The target is a putative 5-carboxymethyl-2-hydroxymuconate delta-isomerase from Microscilla.

Target sequence: MPHFVIECNQSIIERKKPEEVVQAVFDVANASGLFDVQNIKVRLNPYQYYLTANTQADFIHVFARIMEGRTTEMKSILAKKITACLVEMFPNVASVSVDVSDLEKATYCNKRMLS

Starting minibinder: GLTLAEEFEELAKEFGDSNAEGQLRFLRNEAEEEAARRGIKSEAGKRAILERLVERNLPEALEELRRRRRRNQ

Predicted structure:
């Protein structure tokens, strides 16, 4: 059930294969121990049209949506680990950020829940 | 007796609570990283770090698991 959506501008994936970026975020999430590996979902969406600081400076942002019930401290640590991973891969990109938010149990649904 | 981490693990396994199991794994990983940063190599020192992390992060989750066990007895 955890979902990690990587957003970036097109030139990011021209410098690193998108598969490597997706795999790196997957590996951080898996190594955290918070999730069963079969439930981790990561995808990347590159943007052609964007502004960062009123220019076309590079950006990377990750939306991480995880099932509710983890503490603020745990979510903060997870966000820092993902951010650190991306900063290491892209040391010259100034705008790197991660947002961790809860999936509400009552409003989240997947295929297994319908059986 | 059991440490807080050991009790939490036992209860999480008893109820098949995969989210609780994941939270404990996460804190075990954090305890190992903190021990490495502080140069703490003893198992007793690592256990103490983990106990503080569990006490800080999981007190409500542990109490809910304890209530759940009591309801089943």
């Amino acid at each position: 059930m955890p979902h990690f959506v990587i957003e970036c501008n097109q030139s990011i994936i021209e410098r690193k294969k998108p598969e490597e970026v997706v795999q790196a975020v997957f590996d951080v999430a898996n190594a955290s121990g918070l999730f069963d590996v079969q439930n981790i979902k990561v995808r990347l969406n590159p943007y052609q049209y964007y502004l960062t600081a009123n220019t076309q400076a590079d950006f990377i942002h990750v939306f991480a949506r995880i099932m509710e019930g983890r503490t603020t401290e745990m979510k903060s640590i997870l966000a820092k680990k993902i951010t650190a991973c991306l900063v290491e891969m892209f040391p010259n990109v100034a705008s790197v950020s991660v947002d961790v938010s809860d999936l509400e149990k009552a409003t989240y649904c997947n295929k297994r829940m319908l059986s | 007796g059991l440490t807080l981490a050991e009790e939490f693990e036992e209860l999480a396994k008893e109820f098949g609570d995969s989210n609780a199991e994941g939270q404990l794994r996460f804190l075990r990983n954090e305890a190992e990283e903190e021990a490495a940063r502080r140069g703490i190599k003893s198992e007793a020192g690592k256990r103490a770090i983990l106990e503080r992390l569990v006490e800080r992060n999981l007190p409500e989750a542990l109490e809910e698991l304890r209530r759940r066990r009591r309801r089943n007895q």

All structures and effects on binding here are computed, not measured, and may be mistaken.

## Variant 1

Q: The starting design is the first reference. What do N19D and E30I, both in binder helix 2, do to it?

A: Predicted binding is improved, and this variant becomes the reference. N19 only grazes the target, whereas the negatively charged D19 forms a salt bridge with target R70. I30 gives up the salt bridge from E30 to target K81 but still rests against target I77, a natural partner for a hydrophobic side chain. Either mutation, or both, could supply the gain.

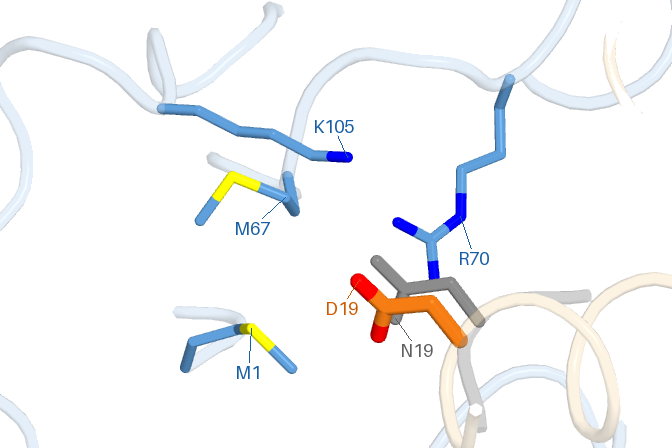
N19D near target M1, M67, R70 and K105, with the old side chain gray, the new one orange and target residues blue. Each close-up shows one of several predicted models, with close polar atoms joined by dashes; the description keeps to bonds found in a majority of the models.

## Variant 2

Q: How does Q23M, in helix 2, compare with the reference?

A: It is predicted to bind far better and is carried forward. Both glutamine and methionine lie against target R70 and M74. With the partners unchanged, the likely advantage is chemical: a flexible, nonpolar side chain suits M74 and the hydrocarbon stem of R70 better than a polar amide does.

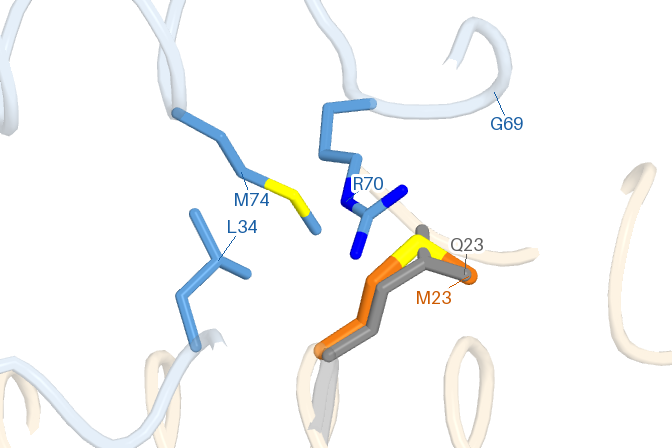
Q23M among target L34, G69, R70 and M74.

## Variant 3

Q: What follows from combining I30Q in helix 2 with N57H in helix 3?

A: Predicted binding is greatly reduced, so the reference stands. Q30 preserves the contact with target I77. Binder N57 hydrogen-bonds to target T71 and E73 and sits against T71 and M74, while H57 engages only E73. Those losses suggest a cause, though this pair alone cannot separate the mutations.

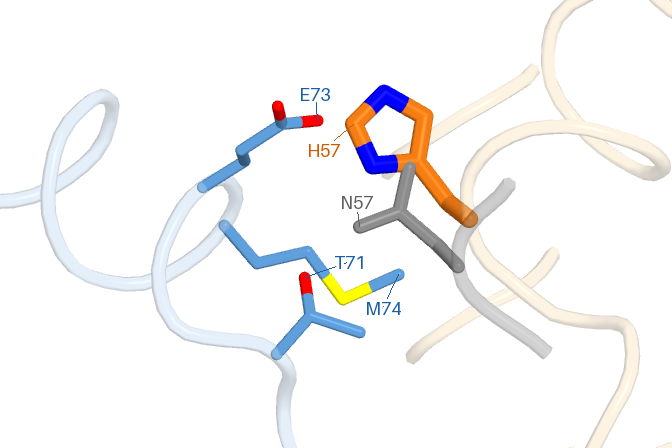
N57H beside target T71, E73 and M74.

## Variant 4

Q: What does N57H do by itself?

A: It is predicted to impair binding severely and is dropped. Histidine touches target E73, but asparagine's hydrogen bonds and its packing with target T71 and M74 are gone. N57H is thus enough for a large loss without I30Q, probably because the ring cannot reproduce the small amide's geometry.

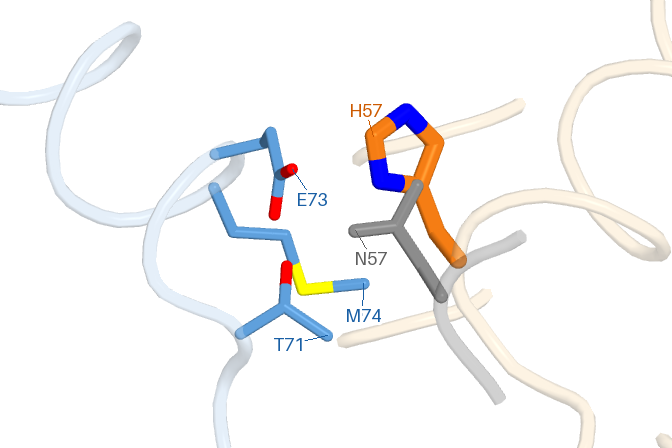
N57H as a single mutation, with target T71, E73 and M74.

## Variant 5

Q: How does the binder fare with D19V in helix 2 and L58F in helix 3?

A: It is predicted to bind far worse, and neither mutation is kept. In the reference, D19 pairs with target R70 and L58 contacts target M74. Valine cannot form a salt bridge, and phenylalanine may crowd M74, but the variant has no reliable modelled placement to confirm either explanation.

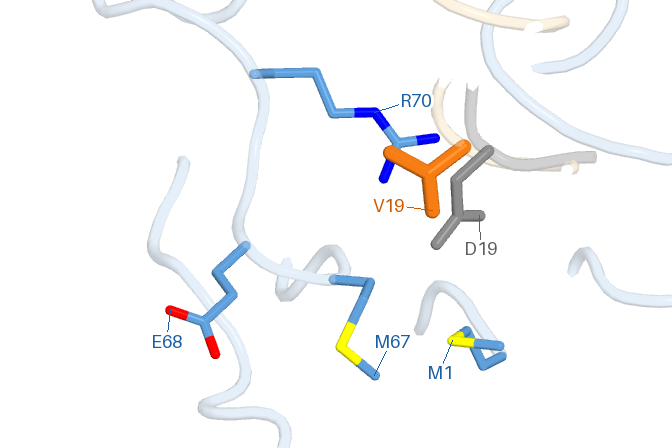
D19V near target M1, M67, E68 and R70.

## Variant 6

Q: What is the effect of E33F in helix 2 together with R56Y in helix 3?

A: The pair is expected to reduce affinity sharply and is set aside. Binder E33 and R56 form salt bridges with target K81 and E73, respectively, which uncharged aromatic rings cannot do. Lost charge pairing is a plausible cause, although the new contacts are uncertain.

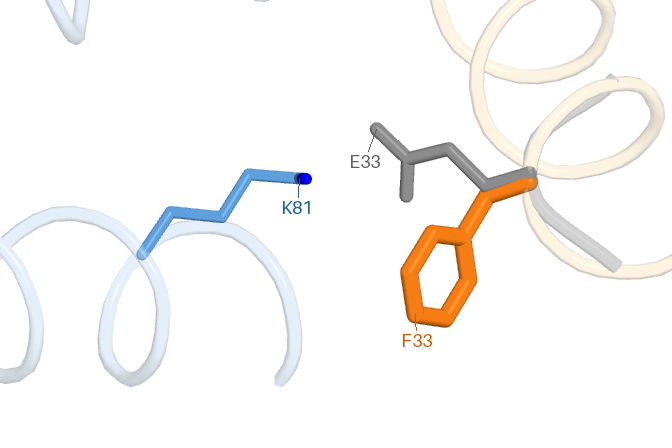
E33F beside target K81, with the variant laid onto the reference's pose.

## Variant 7

Q: Suppose N29Q in helix 2 accompanies R56F in helix 3. What happens?

A: Predicted binding is much reduced, leaving the reference in place. Binder N29 hydrogen-bonds to the backbone of target S32, and glutamine lengthens that side chain. R56F removes the charge facing target E73. No dependable complex emerges, so each mutation's share is unknown.

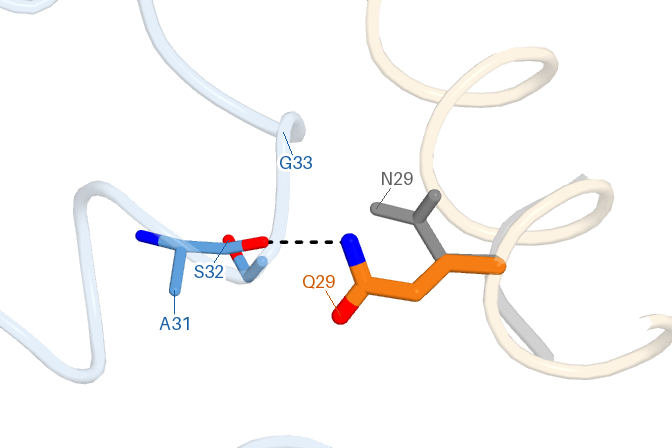
N29Q alongside target A31, S32 and G33.

## Variant 8

Q: How do E60P and R68K, both in helix 3, affect the design?

A: They are expected to enhance affinity, and both join the reference. Neither position contacts the target consistently before or after, and binder L58 even loosens its contact with target M74. Proline might alter the local backbone, but the contacts do not explain the gain.

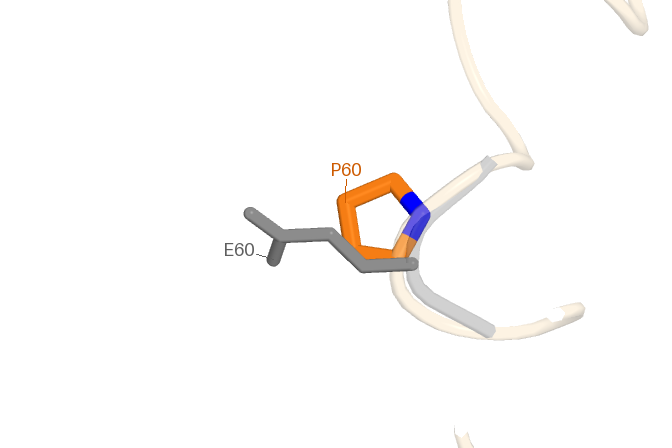
E60P, with no target residue close enough to draw.

## Variant 9

Q: What comes of K41R in a binder loop and V54A in helix 3?

A: Predicted binding is essentially unchanged, and the reference is retained. One mutation conserves a positive charge and the other trims a nonpolar side chain. Neither the old nor the new residues have a lasting partner on the target.

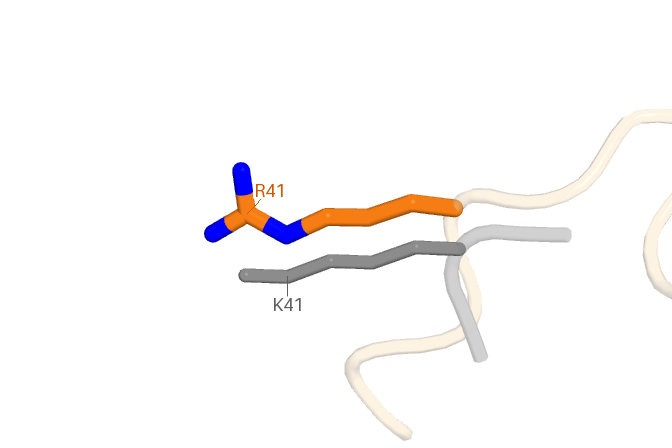
K41R, with no target residue within drawing range.

## Variant 10

Q: Where does E21M, in helix 2, leave the design?

A: It is predicted to bind about equally well, and the mutation is not adopted. Although this helix supplies much of the interface, neither E21 nor M21 steadily engages the target, so the added hydrophobic surface presumably goes unused.

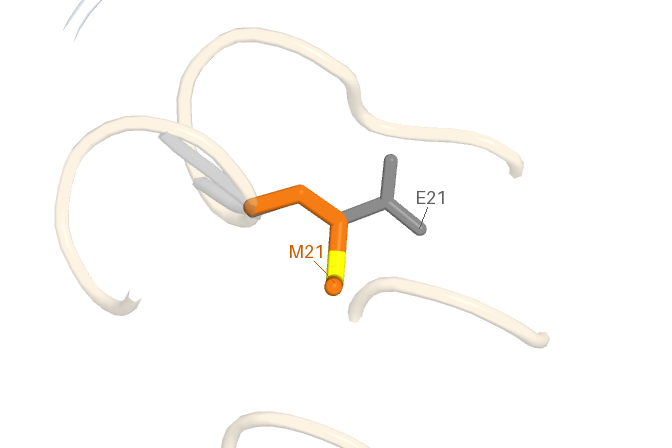
E21M, with no target residue near enough to show.

## Variant 11

Q: What results when helix 2 carries both M23R and F26V?

A: Predicted binding is drastically reduced, and both are discarded. In the reference, M23 lies against target R70 and M74, while F26 nestles among target S32, L34, M74 and I77. Arginine could repel R70, and valine probably covers less of this largely hydrophobic patch. Both ideas are inferences, since the variant cannot be placed with confidence.

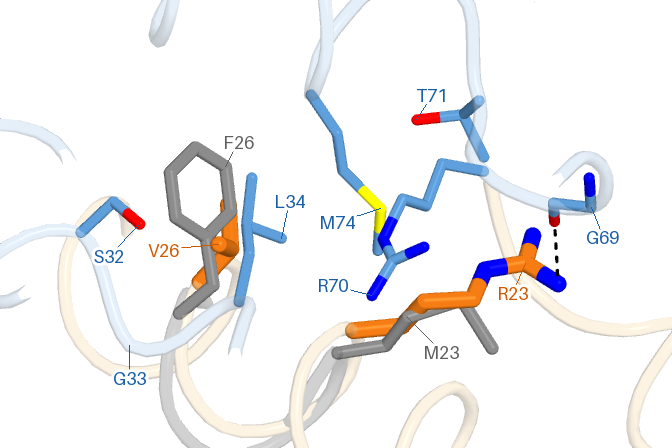
M23R and F26V with target residues including S32, L34, R70 and M74.

## Variant 12

Q: How does E55A, in helix 3, compare?

A: It leaves predicted binding about the same, so the reference keeps E55. Despite preceding the binder's interface residues R56 and N57, this position makes no persistent target contact as glutamate or alanine. Its charge appears dispensable.

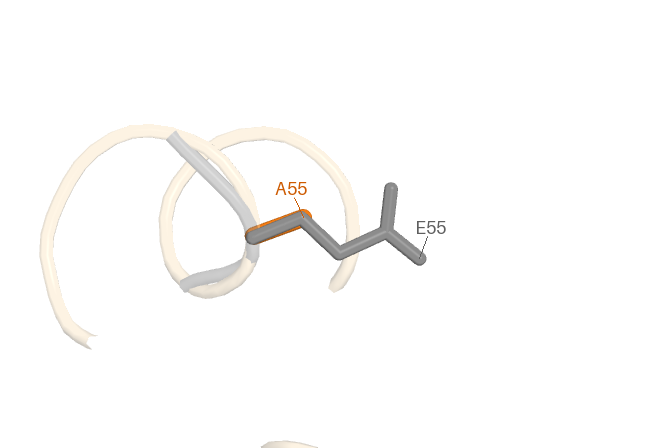
E55A, with no target residue close enough to appear.

## Variant 13

Q: What do E33Q in helix 2 and N57K in helix 3 do together?

A: They are predicted to impair binding greatly and are not retained. E33Q neutralizes the partner of target K81. N57K puts a long, charged side chain where a compact amide hydrogen-bonds to target T71 and E73. Lysine could in principle pair with E73, but the modelled arrangement is too uncertain to tell, and either mutation could cause the loss.

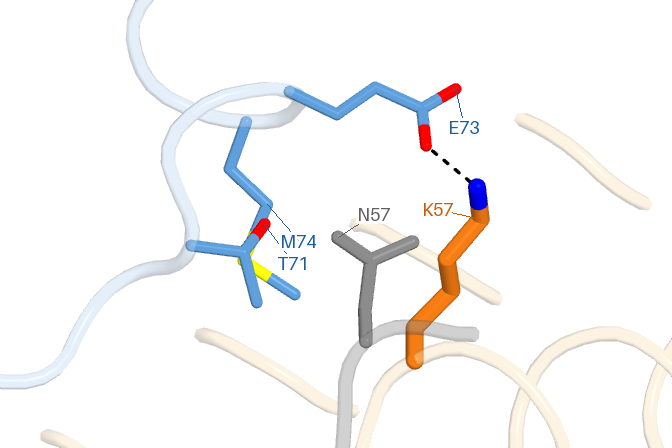
N57K near target T71, E73 and M74.

## Variant 14

Q: What is the outcome of M23I in helix 2 plus L58E in helix 3?

A: This variant is predicted to bind much worse, and the reference holds. I23 keeps methionine's partners, target R70 and M74. L58 brushes target M74, whereas E58 brushes T71. Binder P59 and P60 newly meet target M74 and G69, respectively, suggesting a shifted fit. Isoleucine's branching or a charge near the hydrophobic patch could be responsible.

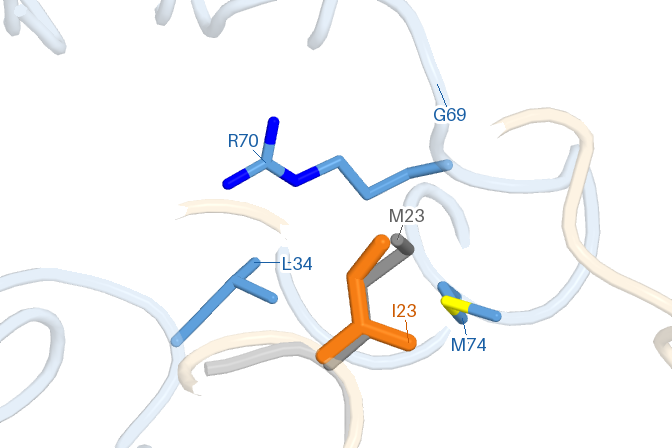
M23I among target L34, G69, R70 and M74.

## Variant 15

Q: How does the design respond to R25Y and F26A in helix 2?

A: A large reduction in affinity is expected, so neither is carried forward. Binder R25 hydrogen-bonds to the backbone of target G33 and forms a salt bridge with target D36. Tyrosine lacks that charge, and F26A removes the ring lying against target L34, M74 and I77. Either loss could matter, and the variant's own contacts remain unresolved.

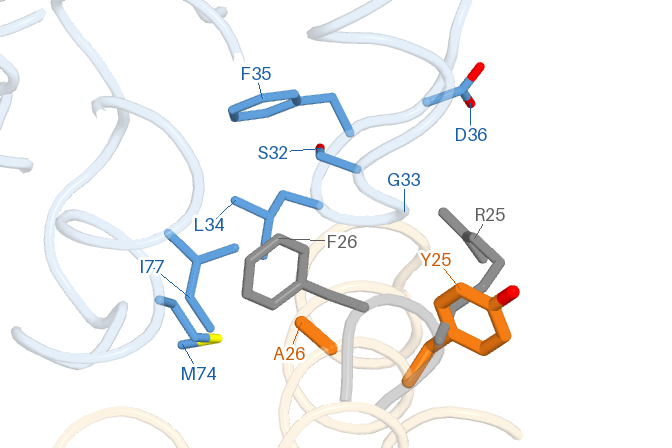
R25Y and F26A with target residues including G33, L34, D36, M74 and I77.

## Variant 16

Q: What happens with R25Q and N29Q, both in helix 2?

A: Predicted binding is reduced, and the reference is kept. Q25 only skims target G33, losing arginine's hydrogen bond there and its salt bridge with target D36. Q29 retains the backbone hydrogen bonds to target A31 and S32 and adds packing against S32. Elsewhere, binder F26 gains contact with target L78 and K81, while D19 loses packing against target R70. R25Q seems the likelier cause, but it is not tested alone.

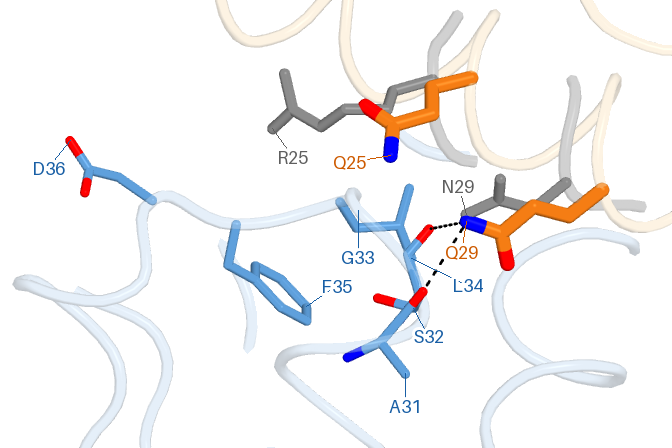
R25Q and N29Q beside target residues A31 through D36.

## What the target wants

The best design is variant 8, which carries N19D, Q23M, E30I, E60P and R68K. It has a confidently modelled interface and is predicted to bind far better than the start.

Final sequence: GLTLAEEFEELAKEFGDSDAEGMLRFLRNIAEEEAARRGIKSEAGKRAILERLVERNLPPALEELRRKRRRNQ

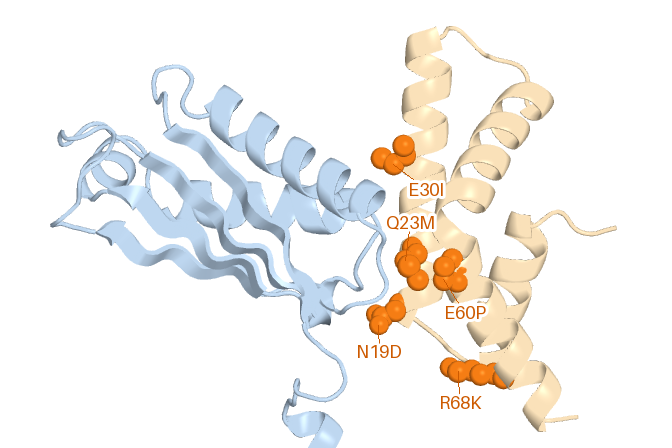
The final complex, with the target pale blue, the binder pale orange and side chains that differ from the start as orange spheres.

The predictions favor a hydrophobic face on binder helix 2, with M23, F26, L27 and I30 covering target L34, M74 and I77. Methionine at 23 is the one gain traced to a single mutation. In helix 3, they favor the compact amide of N57, hydrogen-bonded to target T71 and E73.

Around this center, the favored design matches charges: binder D19 with target R70, R25 with D36, E33 with K81, and R56 with E73. Binder N29 adds an amide that hydrogen-bonds to the target's backbone.

The predictions argue most directly against histidine at binder position 57. They also disfavor shrinking F26, removing the paired charges, or replacing M23 with arginine or isoleucine, N57 with lysine, or L58 with phenylalanine or glutamate, although these cautions all rest on double mutations.